Side-chain swaps in a nanobody against a DUF3572 protein

Our target is a DUF3572 domain-containing protein from Hyphomicrobiales: MIRDREPPMSLEGAEQLAIKALAFLASEPEELGRFLALAGIGPETLRTAAADPGFLAAVLEYFLENEPLLLVLAARDNIRPTMFAAARFLLDREMSDGDHSA

Our starting binder is a nanobody of 121 residues: QVQLVESGGGVVQPGRSLRLSCAASGFTISLYDSGWYRQAPGKQRELVASIKILTGGTKYADSVKGRFTISRDNSKNTMYLQMNSLKPEDTAVYYCAKRIFNGPDTARDVWGQGTQVTVSS

Structure prediction before any mutation:
């Protein structure tokens, strides 16, 4: 048995965590509304913004800035809280040199 | 197509003000970290001011702190740099940029073509 390191989070894993976070946010109307207000997204721009590649990273950023909400989701889905920051970082540096070789 | 277009540069005397605009198209600017950079002749491009994804937290280079203000108008999908008390040392081409976090067919950052700011008597 290899005693050791957790496998590094993949880009796909980061996207899946962001999607879980979005789904959780969507089930919380007041939090969803607050997120959209911060992002400057109104009803007329929601469809366009939701298709923006930056949308999932912005969702993760919202949880990172709202730790109580992050901890609720982390506990519910048995996710280590540090994985939120890792996912946010991976989504942010998608274009960096060579690390993205899947 | 993702695009950033800078405008508002010009030639001004020391102590005067300029306001730069960075109009974004093809993406929602509030969903990304973004900022203003500048490059003087023979120098490396340096960060001037940045604005954080979502929350809009700002950072400034020490050389411009207190004189420059970065802001974002999400309804116009536009980022701004208000430059007050300009000095000859501020002379440079100013670029706005967004950080790229996805998309294998784009550069790490998206840059505009730049707008020249010249501060001289």
């Amino acid at each position: 048995m290899i005693r050791d390191r957790e496998p590094p989070m993949s880009l796909e894993g980061a996207e899946q965590l962001a999607i879980k976070a979005l789904a959780f946010l969507a089930s919380e109307p007041e939090e969803l509304g607050r997120f959209l207000a911060l992002a400057g997204i109104g009803p007329e721009t929601l469809r366009t913004a939701a298709a923006d590649p930056g949308f999932l990273a912005a969702v993760l950023e919202y949880f990172l800035e709202n730790e109580p909400l992050l901890l609720v989701l982390a506990a519910r889905d048995n996710i280590r809280p540090t994985m939120f920051a890792a996912a946010r970082f991976l989504l942010d540096r998608e274009m960096s040199d060579g690390d993205h070789s899947a | 197509q993702v695009q950033l277009v800078e405008s508002g540069g010009g030639v001004v005397q020391p102590g005067r003000s300029l306001r730069l605009s960075c109009a974004a198209s093809g993406f929602t600017i509030s969903l990304y970290d973004s900022g203003w950079y500048r490059q003087a002749p023979g120098k490396q491009r340096e960060l001037v001011a940045s604005i954080k994804i979502l929350t809009g937290g700002t950072k400034y280079a020490d050389s411009v702190k207190g004189r420059f203000t970065i802001s974002r108008d999400n309804s116009k999908n536009t980022m701004y740099l208000q430059m007050n008390s300009l000095k000859p040392e501020d002379t440079a081409v100013y670029y706005c940029a967004k950080r790229i976090f996805n998309g294998p067919d784009t550069a790490r950052d998206v840059w505009g073509q730049g707008t020249q700011v010249t501060v001289s008597s």

The site is made of target helices and nearby loops. The binder's first variable loop, CDR1, lies against target Asp52, Gly54 and Phe55. CDR2 meets a hydrophobic patch around target Phe35 and Tyr62, bordered by the acidic Glu61 and Glu65. CDR3 reaches the target stretch from Leu91 to Asp97.

Residues are numbered sequentially along each chain, with no antibody scheme. Every structure and outcome here comes from computation rather than measurement. We compare each mutant with the running best, initially the starting binder.

Mutant 1. We swap binder Asn102 to Arg, in CDR3, and predicted affinity probably stays level with the running best. The asparagine only grazes target Leu11 and Leu91. In a shifted pose, the arginine forms a salt bridge with target Glu61 but also approaches the positive Arg88, so attraction and repulsion may cancel. We keep the asparagine.

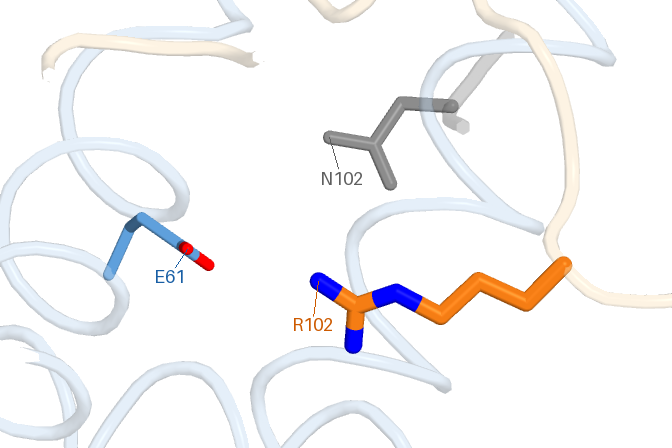
Asn102 to Arg near target Glu61, with the old binder overlaid on the new pose, the old side chain gray, the new one orange and the target residue blue. These views use one predicted model apiece and draw its polar contacts as dashes; the description keeps to bonds found in a majority of the models.

Mutant 2. In the binder's CDR2, changing Leu54 to Ile makes little difference to modelled affinity. Leucine rests against target Phe35, Leu38, Ala39, Glu61 and Tyr62. Isoleucine trades Leu38 and Ala39 for Glu65. As the binder moves, its Lys52 loses the salt bridge to target Glu65 and its Leu31 reaches target Ala49. It looks like an even exchange, and leucine stays.

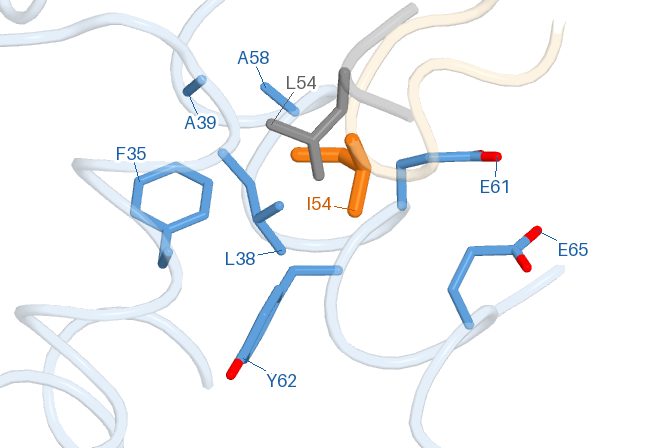
Leu54 to Ile among target Phe35, Leu38, Ala39, Glu61, Tyr62 and Glu65.

Mutant 3. Now take binder Phe27 to Tyr, in CDR1. The prediction is essentially unchanged binding. Either ring just brushes target Asp52, so the added hydroxyl seems to have little to do. We leave the phenylalanine.

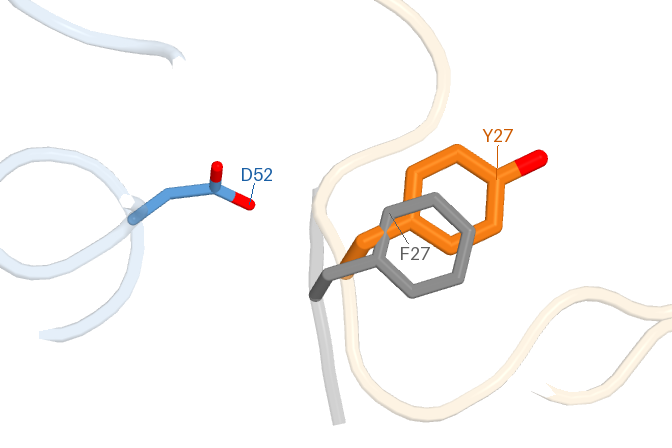
Phe27 to Tyr beside target Asp52.

Mutant 4. With binder Leu31 to Tyr, also in CDR1, computed affinity falls far below the running best. Leucine nestles against target Asp52, Gly54 and Phe55, whereas the mutant cannot be placed reliably. The ring may be a poor fit for that space, though we have no dependable new contacts to check. We drop the swap.

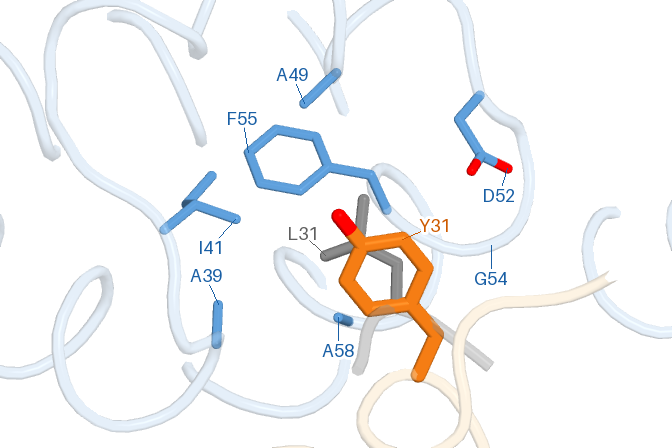
Leu31 to Tyr, with target residues including Asp52, Gly54 and Phe55.

Mutant 5. Swap binder Arg108 to Gln, in CDR3, and expected affinity probably matches the running best. Arginine makes a salt bridge with target Asp97, while glutamine, in an altered pose, finds no lasting partner. That bridge appears dispensable, as exposed ion pairs often are. With nothing gained, we retain arginine.

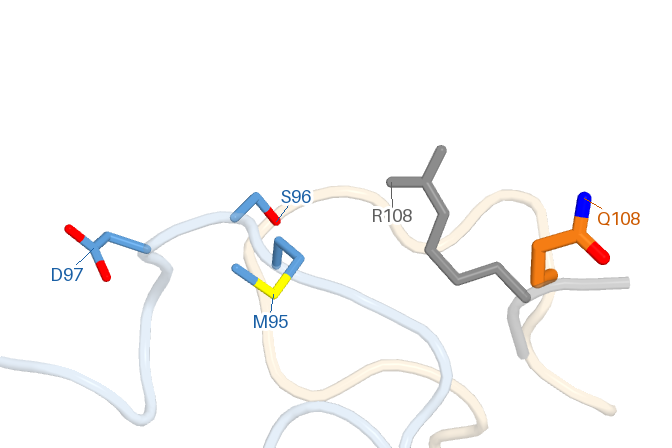
Arg108 to Gln alongside target Met95, Ser96 and Asp97.

Mutant 6. Within the binder, Leu31 to Asp sharply decreases predicted affinity. Leucine's fit against target Asp52, Gly54 and Phe55 gives way to no trustworthy arrangement. Losing hydrophobic surface is a plausible cause, perhaps compounded by putting an acid next to target Asp52. Leucine remains.

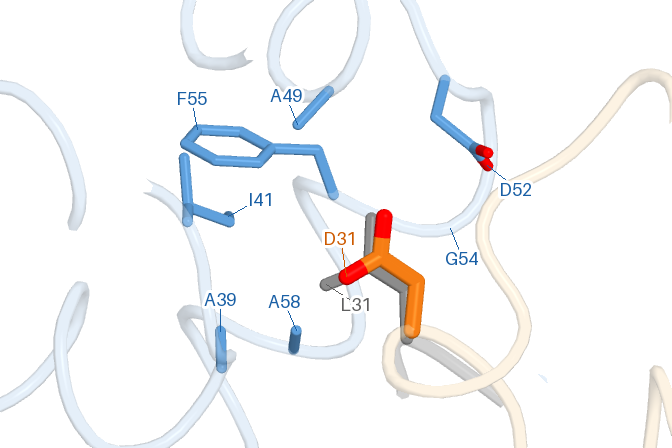
Leu31 to Asp, overlaid on the earlier pose near target Asp52, Gly54 and Phe55.

Mutant 7. Consider binder Lys52 to Asn, in CDR2. The predicted verdict is much weaker binding. Lysine forms salt bridges with target Glu61 and Glu65, and with asparagine the complex becomes uncertain. A short, neutral amide presumably offers neither the reach nor the charge for this acidic pair, so we keep lysine.

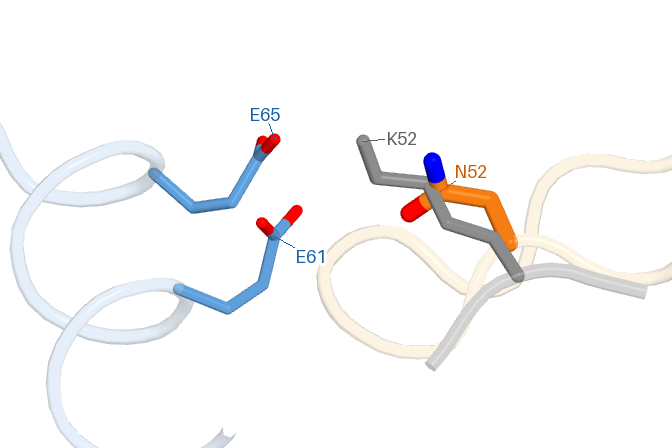
Lys52 to Asn, superimposed on the earlier pose with target Glu61 and Glu65.

Mutant 8. In silico, binder Ile53 to Tyr lowers affinity relative to the running best. This CDR2 isoleucine touches target Ala57, Ala58, Glu61 and Arg88, of which tyrosine keeps only Ala58 and Glu61. The binder shifts, and although its Phe101 gains target Arg93, its Lys52 loses target Glu65 and its Leu54 leaves target Phe35 and Tyr62. The bulky ring seems to pry its neighbours away. Isoleucine stays.

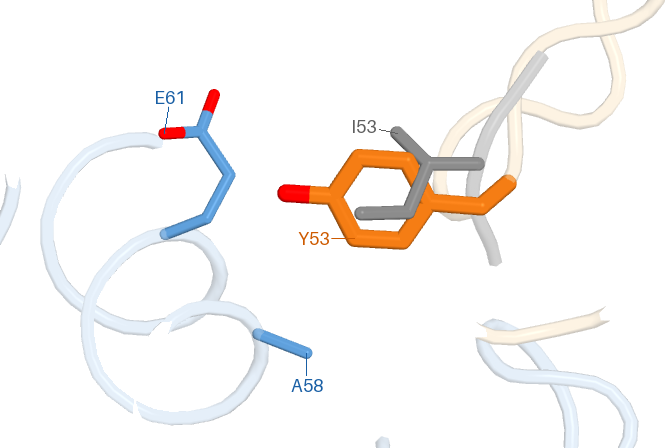
Ile53 to Tyr by target Ala58 and Glu61, with the old binder laid over the new pose.

Mutant 9. For binder Lys52 to Asp, modelled affinity probably sinks far below the running best. Where lysine pairs with target Glu61 and Glu65, we now have another acid, and no convincing pose emerges. As with asparagine, the missing positive charge is the likely problem, with repulsion possibly added. We discard the swap.

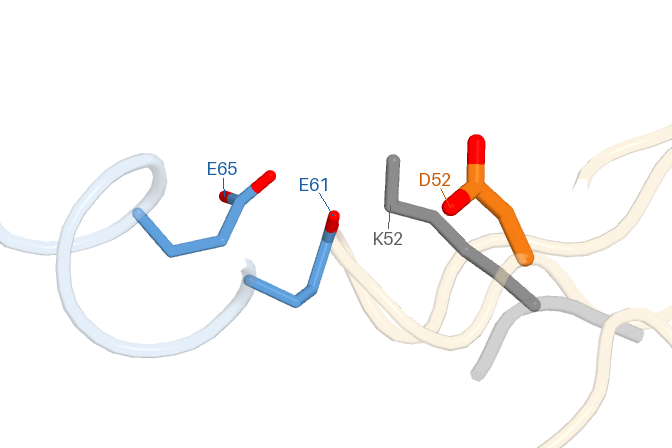
Lys52 to Asp, placed on the earlier pose beside target Glu61 and Glu65.

Mutant 10. Changing binder Leu31 to Ser greatly reduces computed affinity. The mutant has no reliable placement, and a small polar group would hardly replace leucine against target Asp52, Gly54 and Phe55. Together with tyrosine and aspartate, this suggests that both size and hydrophobicity matter here. We hold on to leucine.

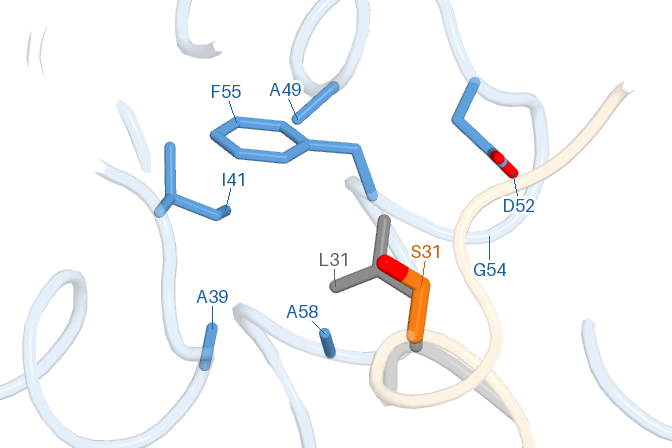
Leu31 to Ser, set on the earlier pose near target Asp52, Gly54 and Phe55.

Mutant 11. We look at binder Tyr32 to Phe, in CDR1, and the prediction is a large loss of binding. Tyrosine lies against target Asp52 and Gly54, hydrogen bonding to the former and to the backbone of the latter. Phenylalanine lacks only the hydroxyl, yet leaves the pose unresolved, which points to those hydrogen bonds as important. Tyrosine stays.

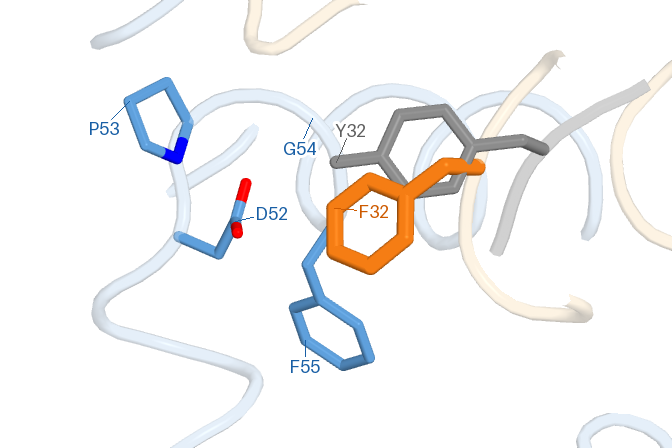
Tyr32 to Phe with target Asp52, Pro53, Gly54 and Phe55.

Mutant 12. With binder Asp33 to Lys, in CDR1, calculated affinity declines from the running best. Aspartate sits near the like charge of target Asp92, but lysine finds no steady partner there. The pose moves, and binder Lys52 loses its bridges to target Glu61 and Glu65. That loss may outweigh any relief from repulsion, and we keep aspartate.

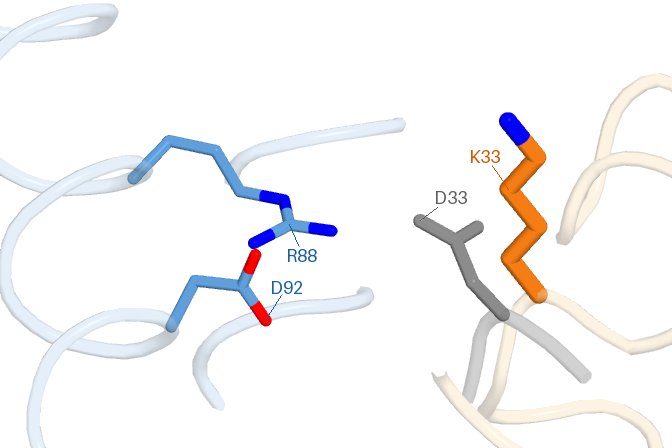
Asp33 to Lys near target Arg88 and Asp92.

Mutant 13. Swap binder Asp33 to Ile, and predicted affinity probably drops far below the running best. This also removes the negative charge near target Asp92, but yields no credible complex. Both replacements suggest that aspartate does something useful, perhaps involving nearby target Arg88, although its starting contacts do not explain it. Aspartate remains.

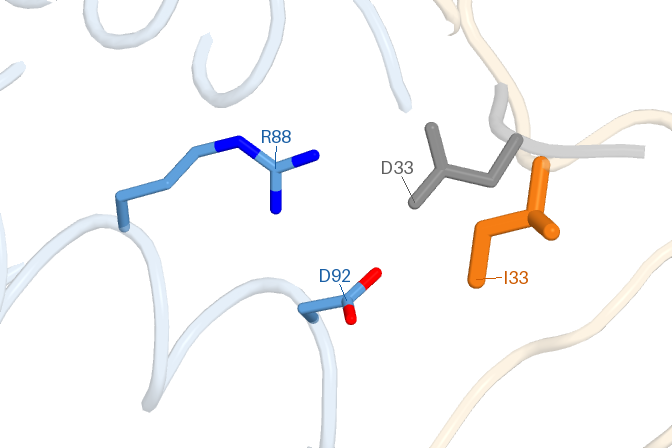
Asp33 to Ile, overlaid on the earlier pose with target Arg88 and Asp92.

Mutant 14. In the binder's CDR3, Asp105 to Arg increases modelled affinity. Neither side chain holds a steady contact with the target. The pose changes and binder Arg99 comes to rest on target Ser96. A more positive loop may suit this acidic target, but direct contacts do not account for the gain. We carry Arg105 forward in the new running best.

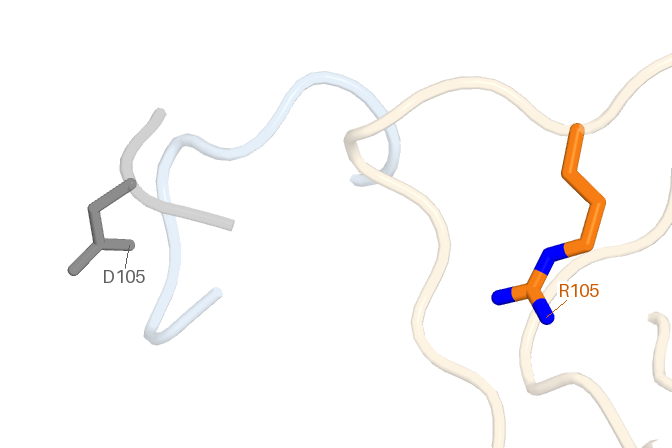
Asp105 to Arg, with the old binder laid over the new pose and no target residue near enough to draw.

Mutant 15. Take binder Leu54 to Ile, now with Arg105 present. The prediction is far weaker binding. Isoleucine keeps target Phe35 and Glu61 and adds Ala58, but loses Leu38, Ala39 and Tyr62. Binder Ile53 also slips off target Ala57 as the pose moves. The same swap is neutral in mutant 2, so tolerance for isoleucine's branching near the backbone apparently depends on the rest of the binder. We keep leucine.

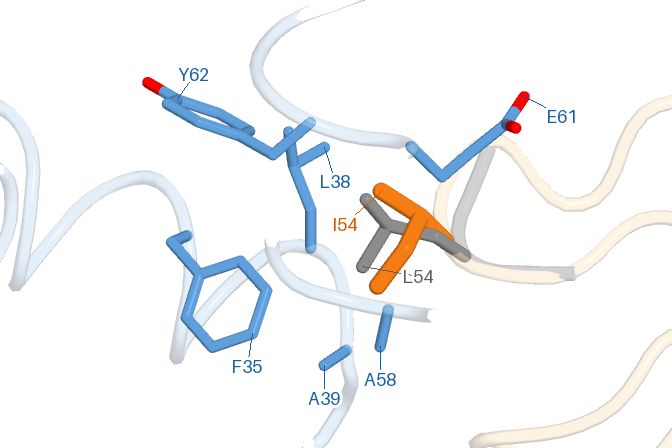
Leu54 to Ile among target Phe35, Leu38, Ala39, Ala58, Glu61 and Tyr62.

Mutant 16. In silico, binder Ile100 to Gly, in CDR3, lifts affinity far above the running best. Isoleucine has no stable target contact, and glycine only skims target Leu91 and Arg93. In the new pose, however, binder Phe101 regains its starting contacts with target Gly54 and Ala57, and binder Asn74 meets target Ala39, while binder Arg99 leaves target Ser96. Glycine's small size and flexibility plausibly let the loop settle. Gly100 joins the running best.

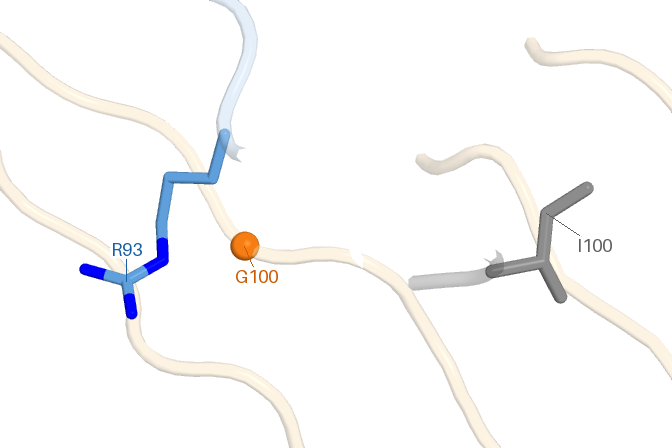
Ile100 to Gly near target Arg93, with the old binder superimposed on the new pose.

Mutant 17. For binder Gly100 to Trp, expected affinity probably falls far below the running best. Glycine's light touch on target Leu91 and Arg93 becomes a glancing contact with Asp92. The binder shifts, its Arg99 losing target Met95 and its Phe101 losing target Gly54 and Ala57. Like isoleucine, tryptophan seems to hinder its neighbours' packing, so glycine stays.

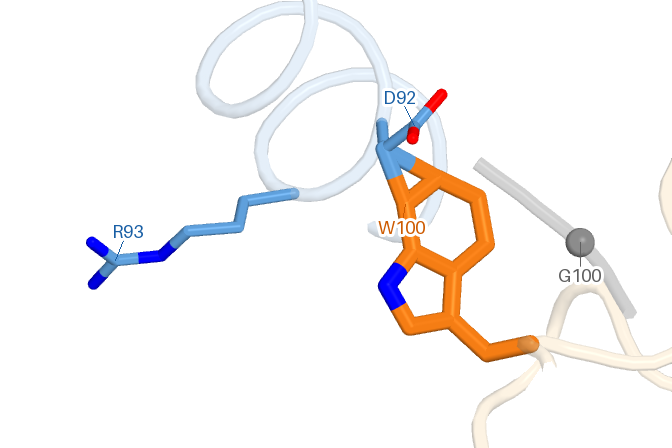
Gly100 to Trp by target Asp92 and Arg93, with the old binder overlaid on the new pose.

Mutant 18. Within the binder's CDR3, Pro104 to Leu raises predicted affinity. Proline contacts target Leu11 and Glu15, and leucine only Glu15. Elsewhere, binder Arg99, Asn102 and Trp111 gain hydrogen bonds to the backbone of target Arg93, Leu90 and Ser96, respectively. Binder Arg105 gives up contacts acquired along the way, a salt bridge to target Glu15 and packing against Leu56. Removing proline's constraint may help the loop follow the target backbone. We keep Leu104.

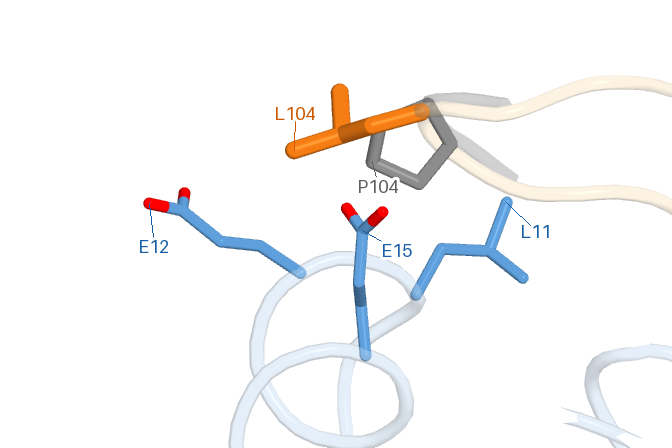
Pro104 to Leu with target Leu11, Glu12 and Glu15.

The best design overall combines Asp105 to Arg, Ile100 to Gly and Pro104 to Leu, and is predicted to bind far better than the start, with a confidently modelled interface: QVQLVESGGGVVQPGRSLRLSCAASGFTISLYDSGWYRQAPGKQRELVASIKILTGGTKYADSVKGRFTISRDNSKNTMYLQMNSLKPEDTAVYYCAKRGFNGLRTARDVWGQGTQVTVSS

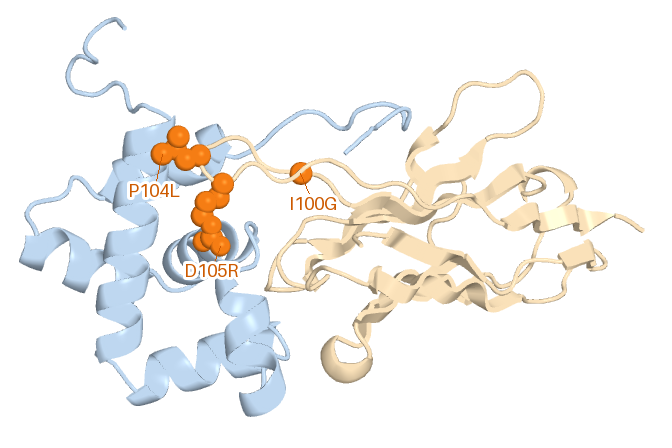
The whole final complex, with the target pale blue, the binder pale orange and side chains that differ from the start as orange spheres.

So what does this target want? In CDR1, the predictions favor a medium-sized hydrophobic side chain, binder Leu31, against target Gly54 and Phe55, and the hydroxyl of binder Tyr32 beside target Asp52. They also favor binder Asp33, which pairs with target Arg88 in the final model. In CDR2, they favor the long, positive Lys52 facing target Glu61 and Glu65, and the aliphatic binder residues Ile53 and Leu54 against the target helices.

In CDR3, they favor glycine at 100, leucine at 104 and arginine at 105, apparently for largely indirect reasons. With these in place, binder Phe101 sits on target Gly54, Ala57 and Leu91, while binder Arg99, Asn102, Asp109 and the framework's Trp111 hydrogen bond along the target backbone between Leu90 and Ser96.

On the binder, the predictions argue against bulky rings at 31, 53 and 100, small polar or acidic residues at 31, and removing the hydroxyl at 32, the acid at 33 or the positive charge at 52. Even isoleucine at 54 is a risk, because a swap tolerated in one design can be costly in another.